# Mutating a minibinder against a Peptoniphilus YgjP-like protein

The target was a YgjP-like metallopeptidase domain-containing protein from Peptoniphilus, possibly just one domain of it.

Target sequence: MDIEINKKKIRSLRLRVEDGIIKVSAPRSMTNRVIKEFIKNNEEAIERLKREDERRGRYKNHLFGQKVNFTSEEELEKIYRRELQKVLDEIFPRYEALTGLSAKSYEIRKMKVRWGTCYPQRGDIKINLYLAARPLEQIEAVVLHELVHLKFFHHDKNFINECKKYMENYEEIERELKT

Starting binder: MKIKVIKIETDKGYELQVLYDEETGEAYIALIDDDDIDADVELYLDKDGKLVGAKVFLYPRKR

Predicted structure:
């Protein structure tokens, strides 16, 4: 994987993976030796970022698993928010009825790392905007996952078994979301 | 061997590291895939230039 180093007037090194490239913004005083040592010492975190970047590339320019055309990223985000809201407004009530677990609220947010988050004490659920790129069954699995978090806090066997009660192939779909 | 690494784990699971080069006396803060925070560091050294402690100040990144 290619490494792009950009030395700037900044105080902190920042590393990300974008479009198949390791991108490093570094202080001007930091040598390439130190930067390469940092990369070597963080192979596991970088590998995680590489897999996340590959997943983004797999569904780049997709809506619900189908390739679509956009004129800009701003237009893409508007389409994602509109269309994802429409399917969440159908999916949430359906799974709430099936599970007997109901969110107080759900909303769409841009997230870097997660597909969703549950705040069980408040009953609030947040769904990642970029989940809109994924096939509908994956979106359903995320909604089910976050709803089950209203009652089960740990990702143990009880949590997984609860999800499987409502989605037979839950574990397969969850693996697809993380690859 | 001459670069000391202090990894700082927050309640939010941020990947923040303090890198200290004992040969040059230079320190750096490194952030992996975090765009939401920034940090400053204050190092505590002994008379031989060895790191004995650090104080890290975290604050929201200005966008």
């Amino acid at each position: 994987m290619d490494i792009e180093i950009n030395k700037k007037k900044i105080r902190s090194l920042r590393l990300r993976v974008e479009d198949g490239i390791i991108k490093v913004s570094a202080p001007r005083s930091m040598t390439n030796r130190v930067i390469k040592e940092f990369i070597k010492n963080n192979e596991e975190a970088i590998e995680r970022l590489k897999r996340e970047d590959e997943r983004r590339g797999r569904y780049k320019n997709h809506l619900f698993g189908q390739k679509v055309n956009f004129t800009s990223e701003e237009e893409l985000e508007k389409i994602y928010r509109r269309e994802l809201q429409k399917v969440l407004d159908e999916i949430f009530p359906r799974y709430e009825a099936l599970t007997g677990l109901s969110a107080k609220s759900y909303e769409i947010r841009k997230m870097k790392v997660r597909w969703g988050t549950c705040y069980p004490q408040r009953g609030d659920i947040k769904i990642n905007l970029y989940l809109a790129a994924r096939p509908l069954e994956q979106i359903e699995a995320v909604v089910l996952h976050e709803l089950v978090h209203l009652k089960f806090f740990h990702h143990d066997k009880n949590f997984i078994n609860e999800c499987k009660k409502y989605m037979e192939n839950y574990e397969e779909i969850e693996r697809e979301l993380k690859t | 061997m001459k670069i000391k690494v202090i990894k700082i784990e927050t309640d939010k699971g941020y990947e923040l590291q303090v890198l200290y080069d004992e040969e040059t006396g230079e320190a750096y803060i490194a952030l992996i895939d975090d765009d939401d925070i920034d940090a400053d560091v204050e190092l505590y050294l002994d008379k031989d230039g060895k790191l004995v402690g650090a104080k890290v100040f975290l604050y929201p990144r200005k966008r």

All structures and changes in binding below were predicted rather than measured.

## 1. D21Y

In the D21Y variant, predicted recognition of the target was far poorer. Asp21, on binder strand 2, had formed a salt bridge with the target's helical Arg33. Tyrosine is bulkier and uncharged, so losing that pairing was a plausible cause, although the variant gave no reliable complex to inspect. The starting design remained the running best.

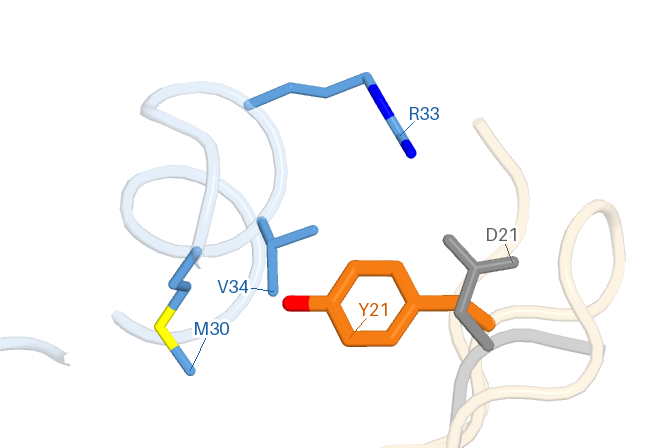
D21Y laid onto the earlier pose near target Met30, Arg33 and Val34, with the old side chain gray, the new one orange and target residues blue. Only one of the repeated predictions is pictured each time, with dashes for its possible hydrogen bonds; the description keeps to bonds found in a majority of the models.

## 2. A39S

The model said A39S greatly weakened the interface, and it was dropped. Ala39, on binder strand 4, had only grazed target Ser12, and the serine variant could not be placed with confidence. So faint a contact did not explain so large a loss.

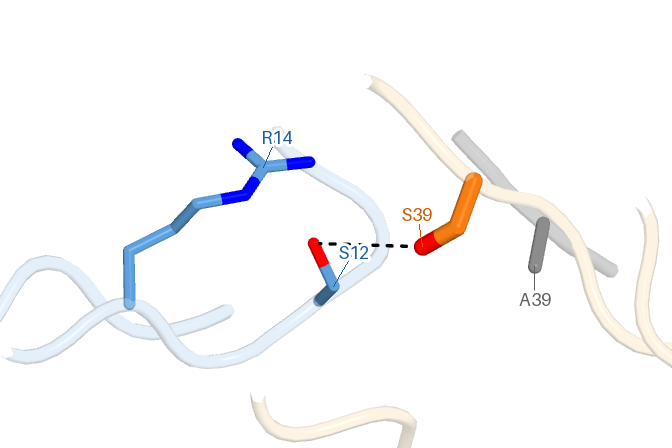
A39S beside target Ser12 and Arg14.

## 3. I29T

I29T appeared to improve predicted binding and became the running best. Ile29, on binder strand 3, had rested against target Ser12 while pairing its backbone with target Leu13. Threonine kept the pairing and hydrogen-bonded to Ser12. It probably suited the spot because it retains a strand-friendly branched shape while offering a hydroxyl to a polar neighbor.

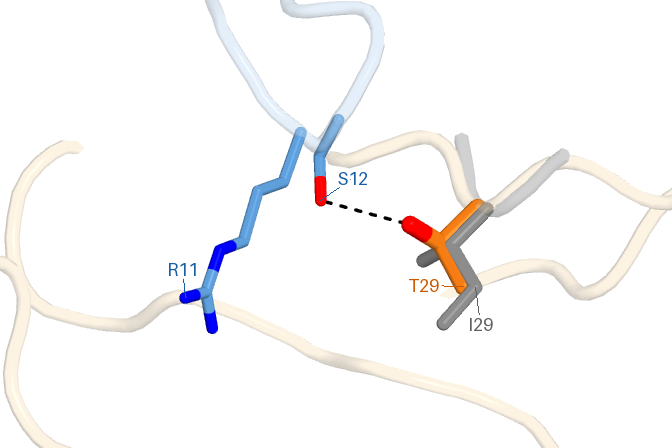
I29T next to target Arg11 and Ser12.

## 4. D33H

D33H was predicted to be a worse binder and was discarded. Asp33, in the loop after binder strand 3, had made a backbone hydrogen bond with target Leu15 and touched target Leu49 and Lys112. Histidine kept only the Leu49 contact, and binder Ile32 also lost touch with Leu15. The ring may have disturbed the end of the strand pairing.

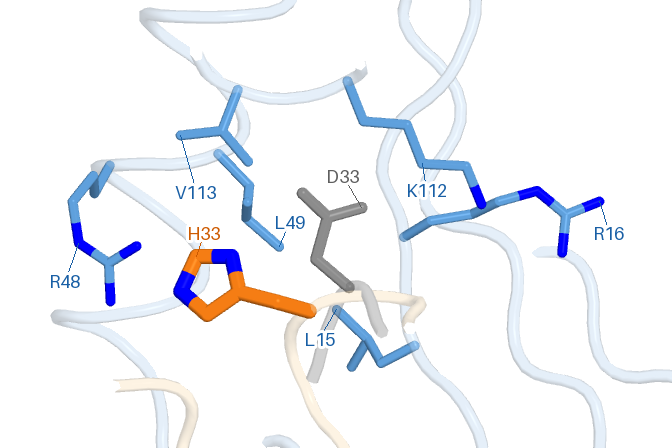
D33H among target Leu15, Arg16, Leu49 and Lys112.

## 5. L31F

With L31F in the binder, predicted affinity rose, giving a new running best. Leu31, on strand 3, had been held by backbone hydrogen bonds to target Leu13 and Leu15. Phenylalanine preserved both and also lay against target Ser12 and Arg14. Its broad ring likely covered that face of the target strand better.

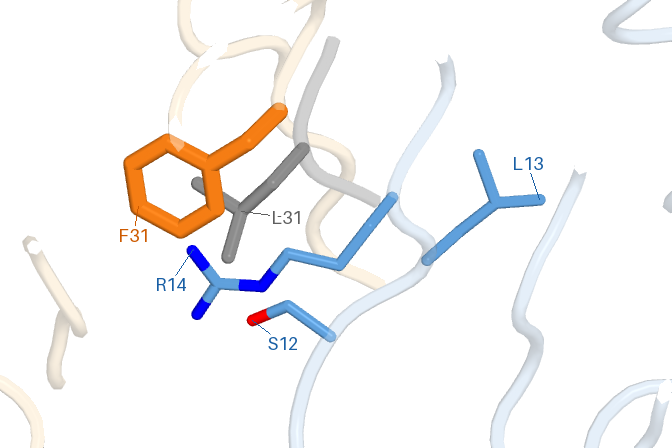
L31F over target Ser12, Leu13 and Arg14.

## 6. K12D + A30V + I32F + D33N

In this variant, modelled recognition was far poorer, and nothing was kept. Binder loop residue 12 stayed at the fringe, near target Arg114. On binder strand 3, Val30 touched target Leu13 and Phe38 as alanine had, while Phe32 kept target Phe38 and exchanged Ala45 for Leu15 and Leu49. Binder Asn33 retained its contacts and added target Arg16, Val17 and Lys112.

The extra contacts evidently did not help. Crowding at positions 30 and 32 was one possibility, but no single mutation could be blamed.

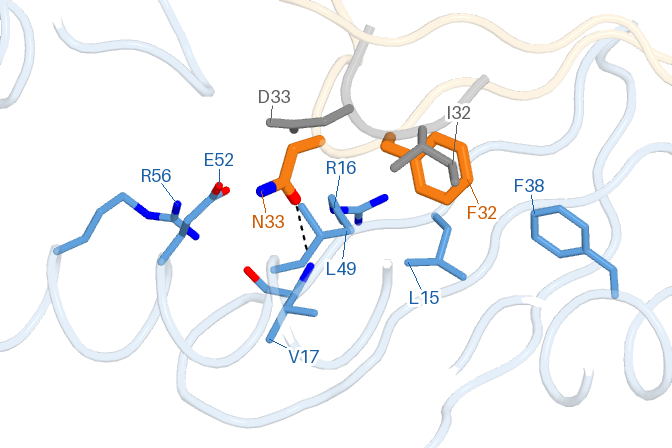
D33N and I32F near target Leu15, Arg16, Val17, Phe38 and Leu49.

## 7. Y28F

The model said Y28F left the interface about as strong as before, so the running best stood. Tyr28, on binder strand 3, had leaned on target Met30 and Val34, whereas phenylalanine leaned on Ser29 and Met30. This suggested the hydroxyl was dispensable.

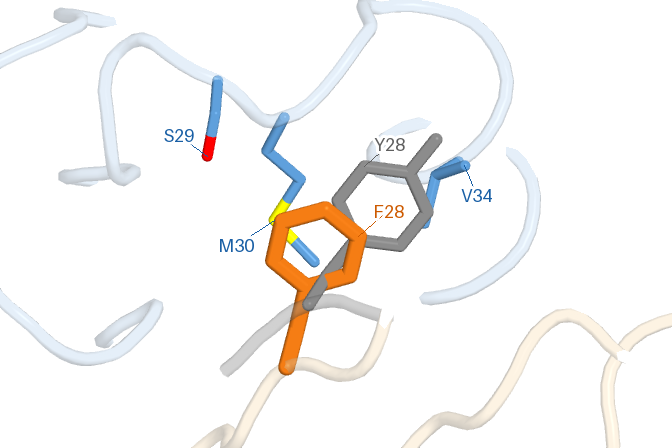
Y28F against target Ser29, Met30 and Val34.

## 8. D11S

D11S appeared to have essentially no effect on predicted binding and was not adopted. Neither aspartate nor serine at this binder loop position made a lasting contact with the target, consistent with a neutral swap.

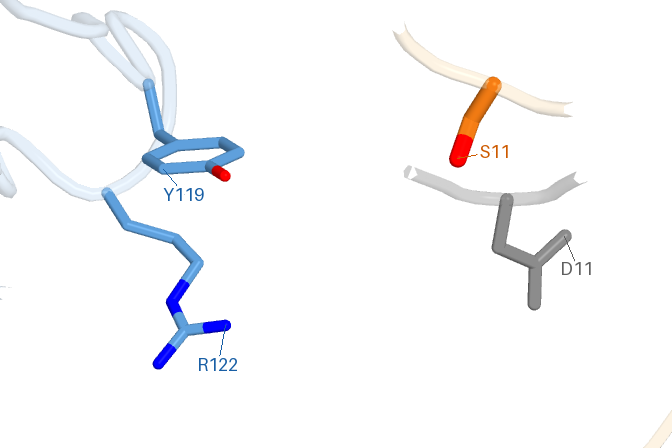
D11S with target Tyr119 and Arg122.

## 9. A30L + D33E + D38K

This combination was predicted to be a much worse binder and was rejected. Binder Ala30 had sat against target Leu13 and Phe38, Asp33 had paired with target Leu15, and Asp38 on strand 4 had formed a salt bridge with target Arg14. No dependable pose emerged afterward. Leucine may have been too large, and lysine put a positive charge where target Arg11 and Arg14 could repel it, but these effects were not separated.

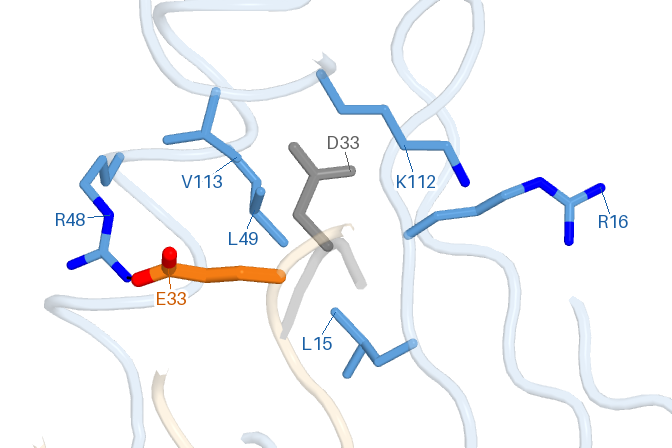
D33E near target Leu15, Arg16, Leu49 and Lys112.

## 10. T29R

When T29R went into the binder, predicted affinity fell sharply, so Thr29 stayed. Arginine kept the backbone pairing with target Leu13 but lost the hydrogen bond to Ser12 and sat close to target Arg11. The pose shifted, and Arg11 lost its salt bridge with binder Asp40 and its hydrogen bond with binder Tyr59. Charge repulsion was the likely trigger.

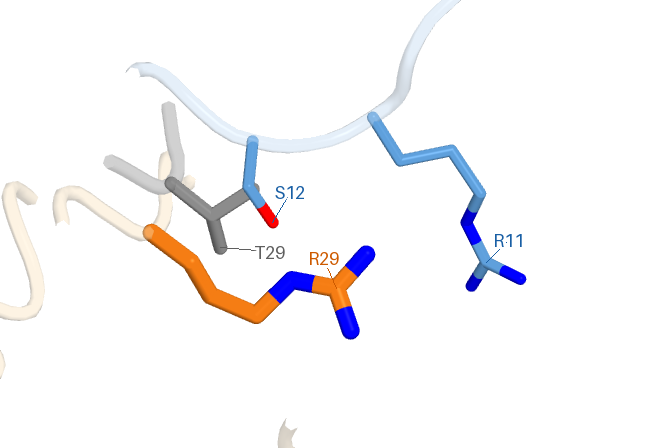
T29R beside target Arg11 and Ser12.

## 11. I32R

In the I32R variant, computed recognition was far poorer, and it was set aside. Binder Ile32 had nestled against target Phe38 and Ala45. Arginine gave up both and approached target Arg48, while binder Asp33 lost contact with target Leu49. Trading hydrophobic packing for a like-charge encounter probably accounted for the drop.

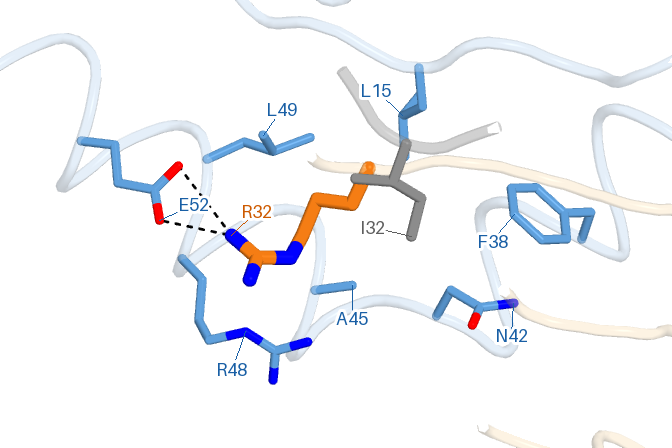
I32R among target Phe38, Ala45, Arg48 and Leu49.

## 12. A39E

The model said A39E weakened the interface, so alanine stayed. Binder Ala39 had just brushed target Arg11. Glutamate added a backbone hydrogen bond to Arg11 and a hydrogen bond to target Ser12, which did not explain a loss. Since serine had also fared badly, this position may prefer a small nonpolar residue.

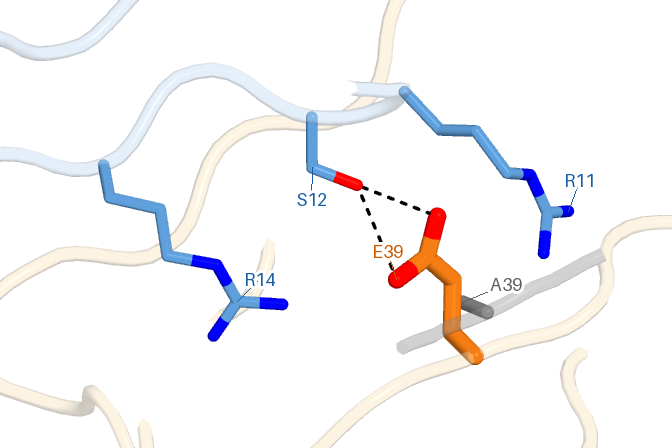
A39E near target Arg11, Ser12 and Arg14.

## 13. E26K

E26K appeared to improve predicted binding and became the running best. Neither side chain at this position on binder strand 3 held a contact with the target. The charge reversal may have acted within the binder, but the contacts offered no explanation.

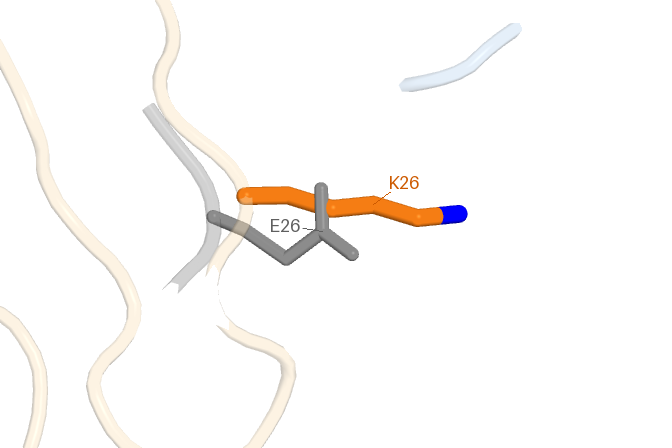
E26K, with no target residue close enough to draw.

## 14. I3V + V5I + Y28W + D34E

This set was predicted to be a better binder, and all four mutations were carried forward. On binder strand 1, Val3 kept isoleucine's contacts with target Val34 and Glu37, while Ile5 reached target Asn41, which valine had not. Binder Trp28 retained target Met30 and Val34, added Pro27 and Ser29, and hydrogen-bonded to Ser29. In the binder loop, Glu34 preserved the backbone hydrogen bond to target Arg14.

Binder Lys7 also gained a hydrogen bond to the backbone of target Asn41. Wider coverage by Trp28 and Ile5 was a reasonable explanation, though neither was tested alone.

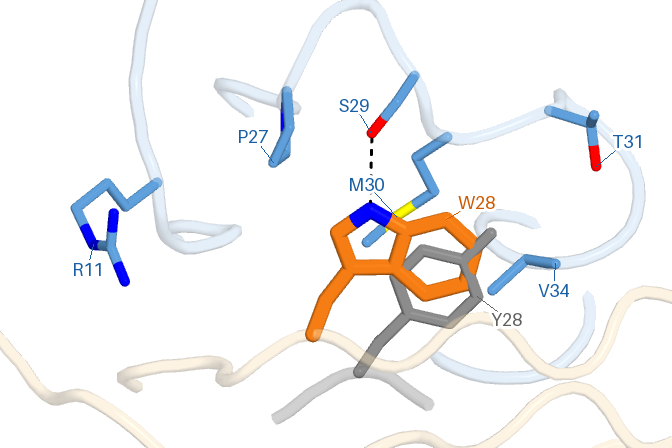
Y28W against target Pro27, Ser29, Met30 and Val34.

## 15. V3W + W28D + I32V

With these mutations, predicted affinity fell steeply, and the running best was retained. Binder Val3 had touched target Val34 and Glu37, Trp28 had covered the patch around target Met30, and Ile32 had met target Leu15, Phe38 and Leu49. The variant had no trustworthy pose. Replacing a large ring with a small acid, trimming residue 32 or crowding residue 3 could each have contributed.

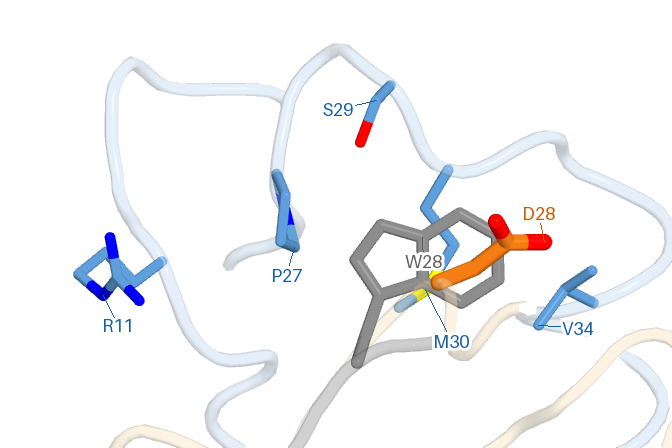
W28D laid onto the earlier pose near target Pro27, Ser29, Met30 and Val34.

## 16. L43V + Y44K + V52L

In this variant, predicted recognition was better, making it the running best. Positions 43 and 44 on binder strand 4 and position 52 on strand 5 had no persistent target contact before or after. Elsewhere, binder Leu19 gained target Val34, binder Glu23 reached target Arg33, and binder Asp35 formed a salt bridge with target Lys112. The mutations may together have adjusted the binder's sheet.

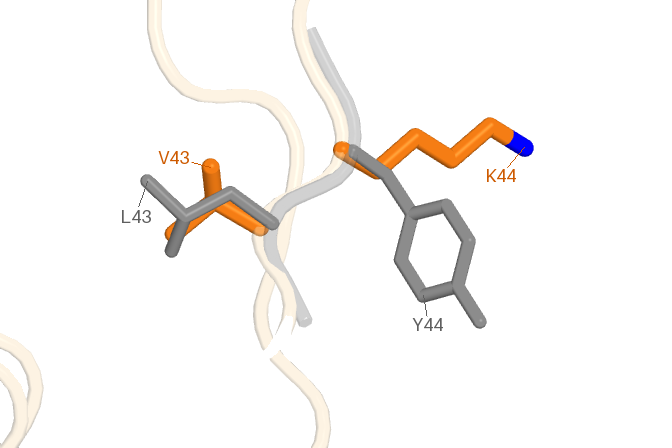
L43V and Y44K, with the old binder laid onto the new pose and no target residue close enough to draw.

## 17. L58V

The model said L58V left binding about the same, and it was not kept. Neither residue at this site on binder strand 5 engaged the target. Binder Ile32 picked up target Leu49, while salt bridges from binder Glu15 and Asp35 to target Arg48 and Lys112, respectively, disappeared with no clear net effect.

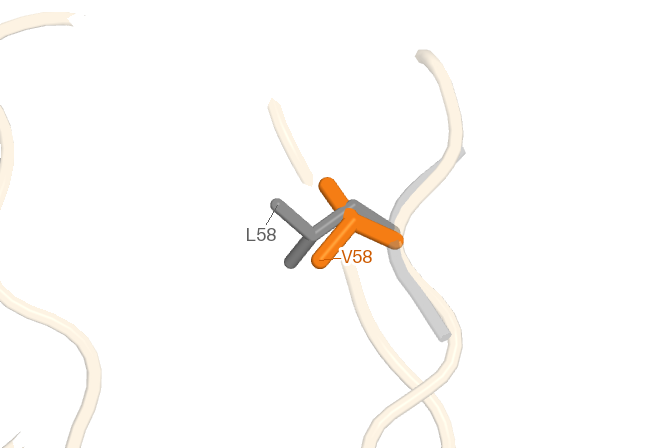
L58V, with the old binder laid onto the new pose and no target residue close enough to draw.

## What the predictions favor

The best design overall was variant 16, carrying I3V + V5I + E26K + Y28W + I29T + L31F + D34E + L43V + Y44K + V52L. It had a confidently modelled interface and was predicted to bind far better than the start.

Final binder: MKVKIIKIETDKGYELQVLYDEETGKAWTAFIDEDDIDADVEVKLDKDGKLLGAKVFLYPRKR

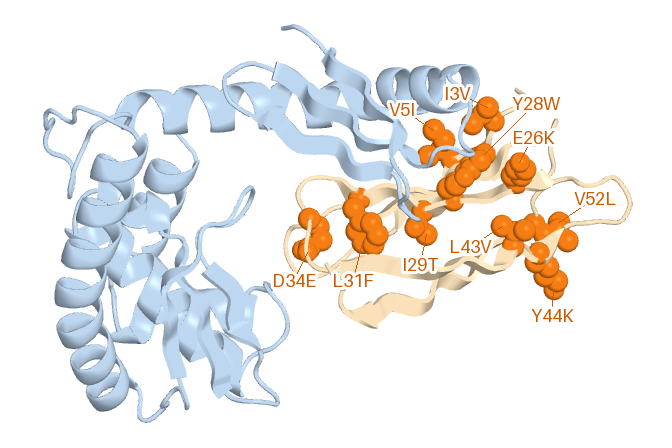
The final complex, with the target pale blue, the binder pale orange and side chains that differ from the start as orange spheres.

The predictions favored a binder whose strand 3 and following loop paired, backbone to backbone, with target Leu13 and Leu15. Along that binder strand they favored an aromatic at 28 over target Met30 and Val34, threonine at 29 for target Ser12, and phenylalanine at 31 over target Arg14. Binder Ala30 and Ile32 supplied compact hydrophobic packing against target Phe38, although larger nonpolar replacements were tried only in combinations.

Around this core, the preferred design met the target's basic residues with acids: binder Asp21 and Glu23 for Arg33, Asp38 for Arg14, and Asp40 for Arg11. The predictions argued against arginine at binder positions 29 and 32, tyrosine at 21, histidine in place of Asp33, and polar replacements for Ala39. Extra contacts alone did not guarantee a better prediction, and some gains came from positions that did not touch the target.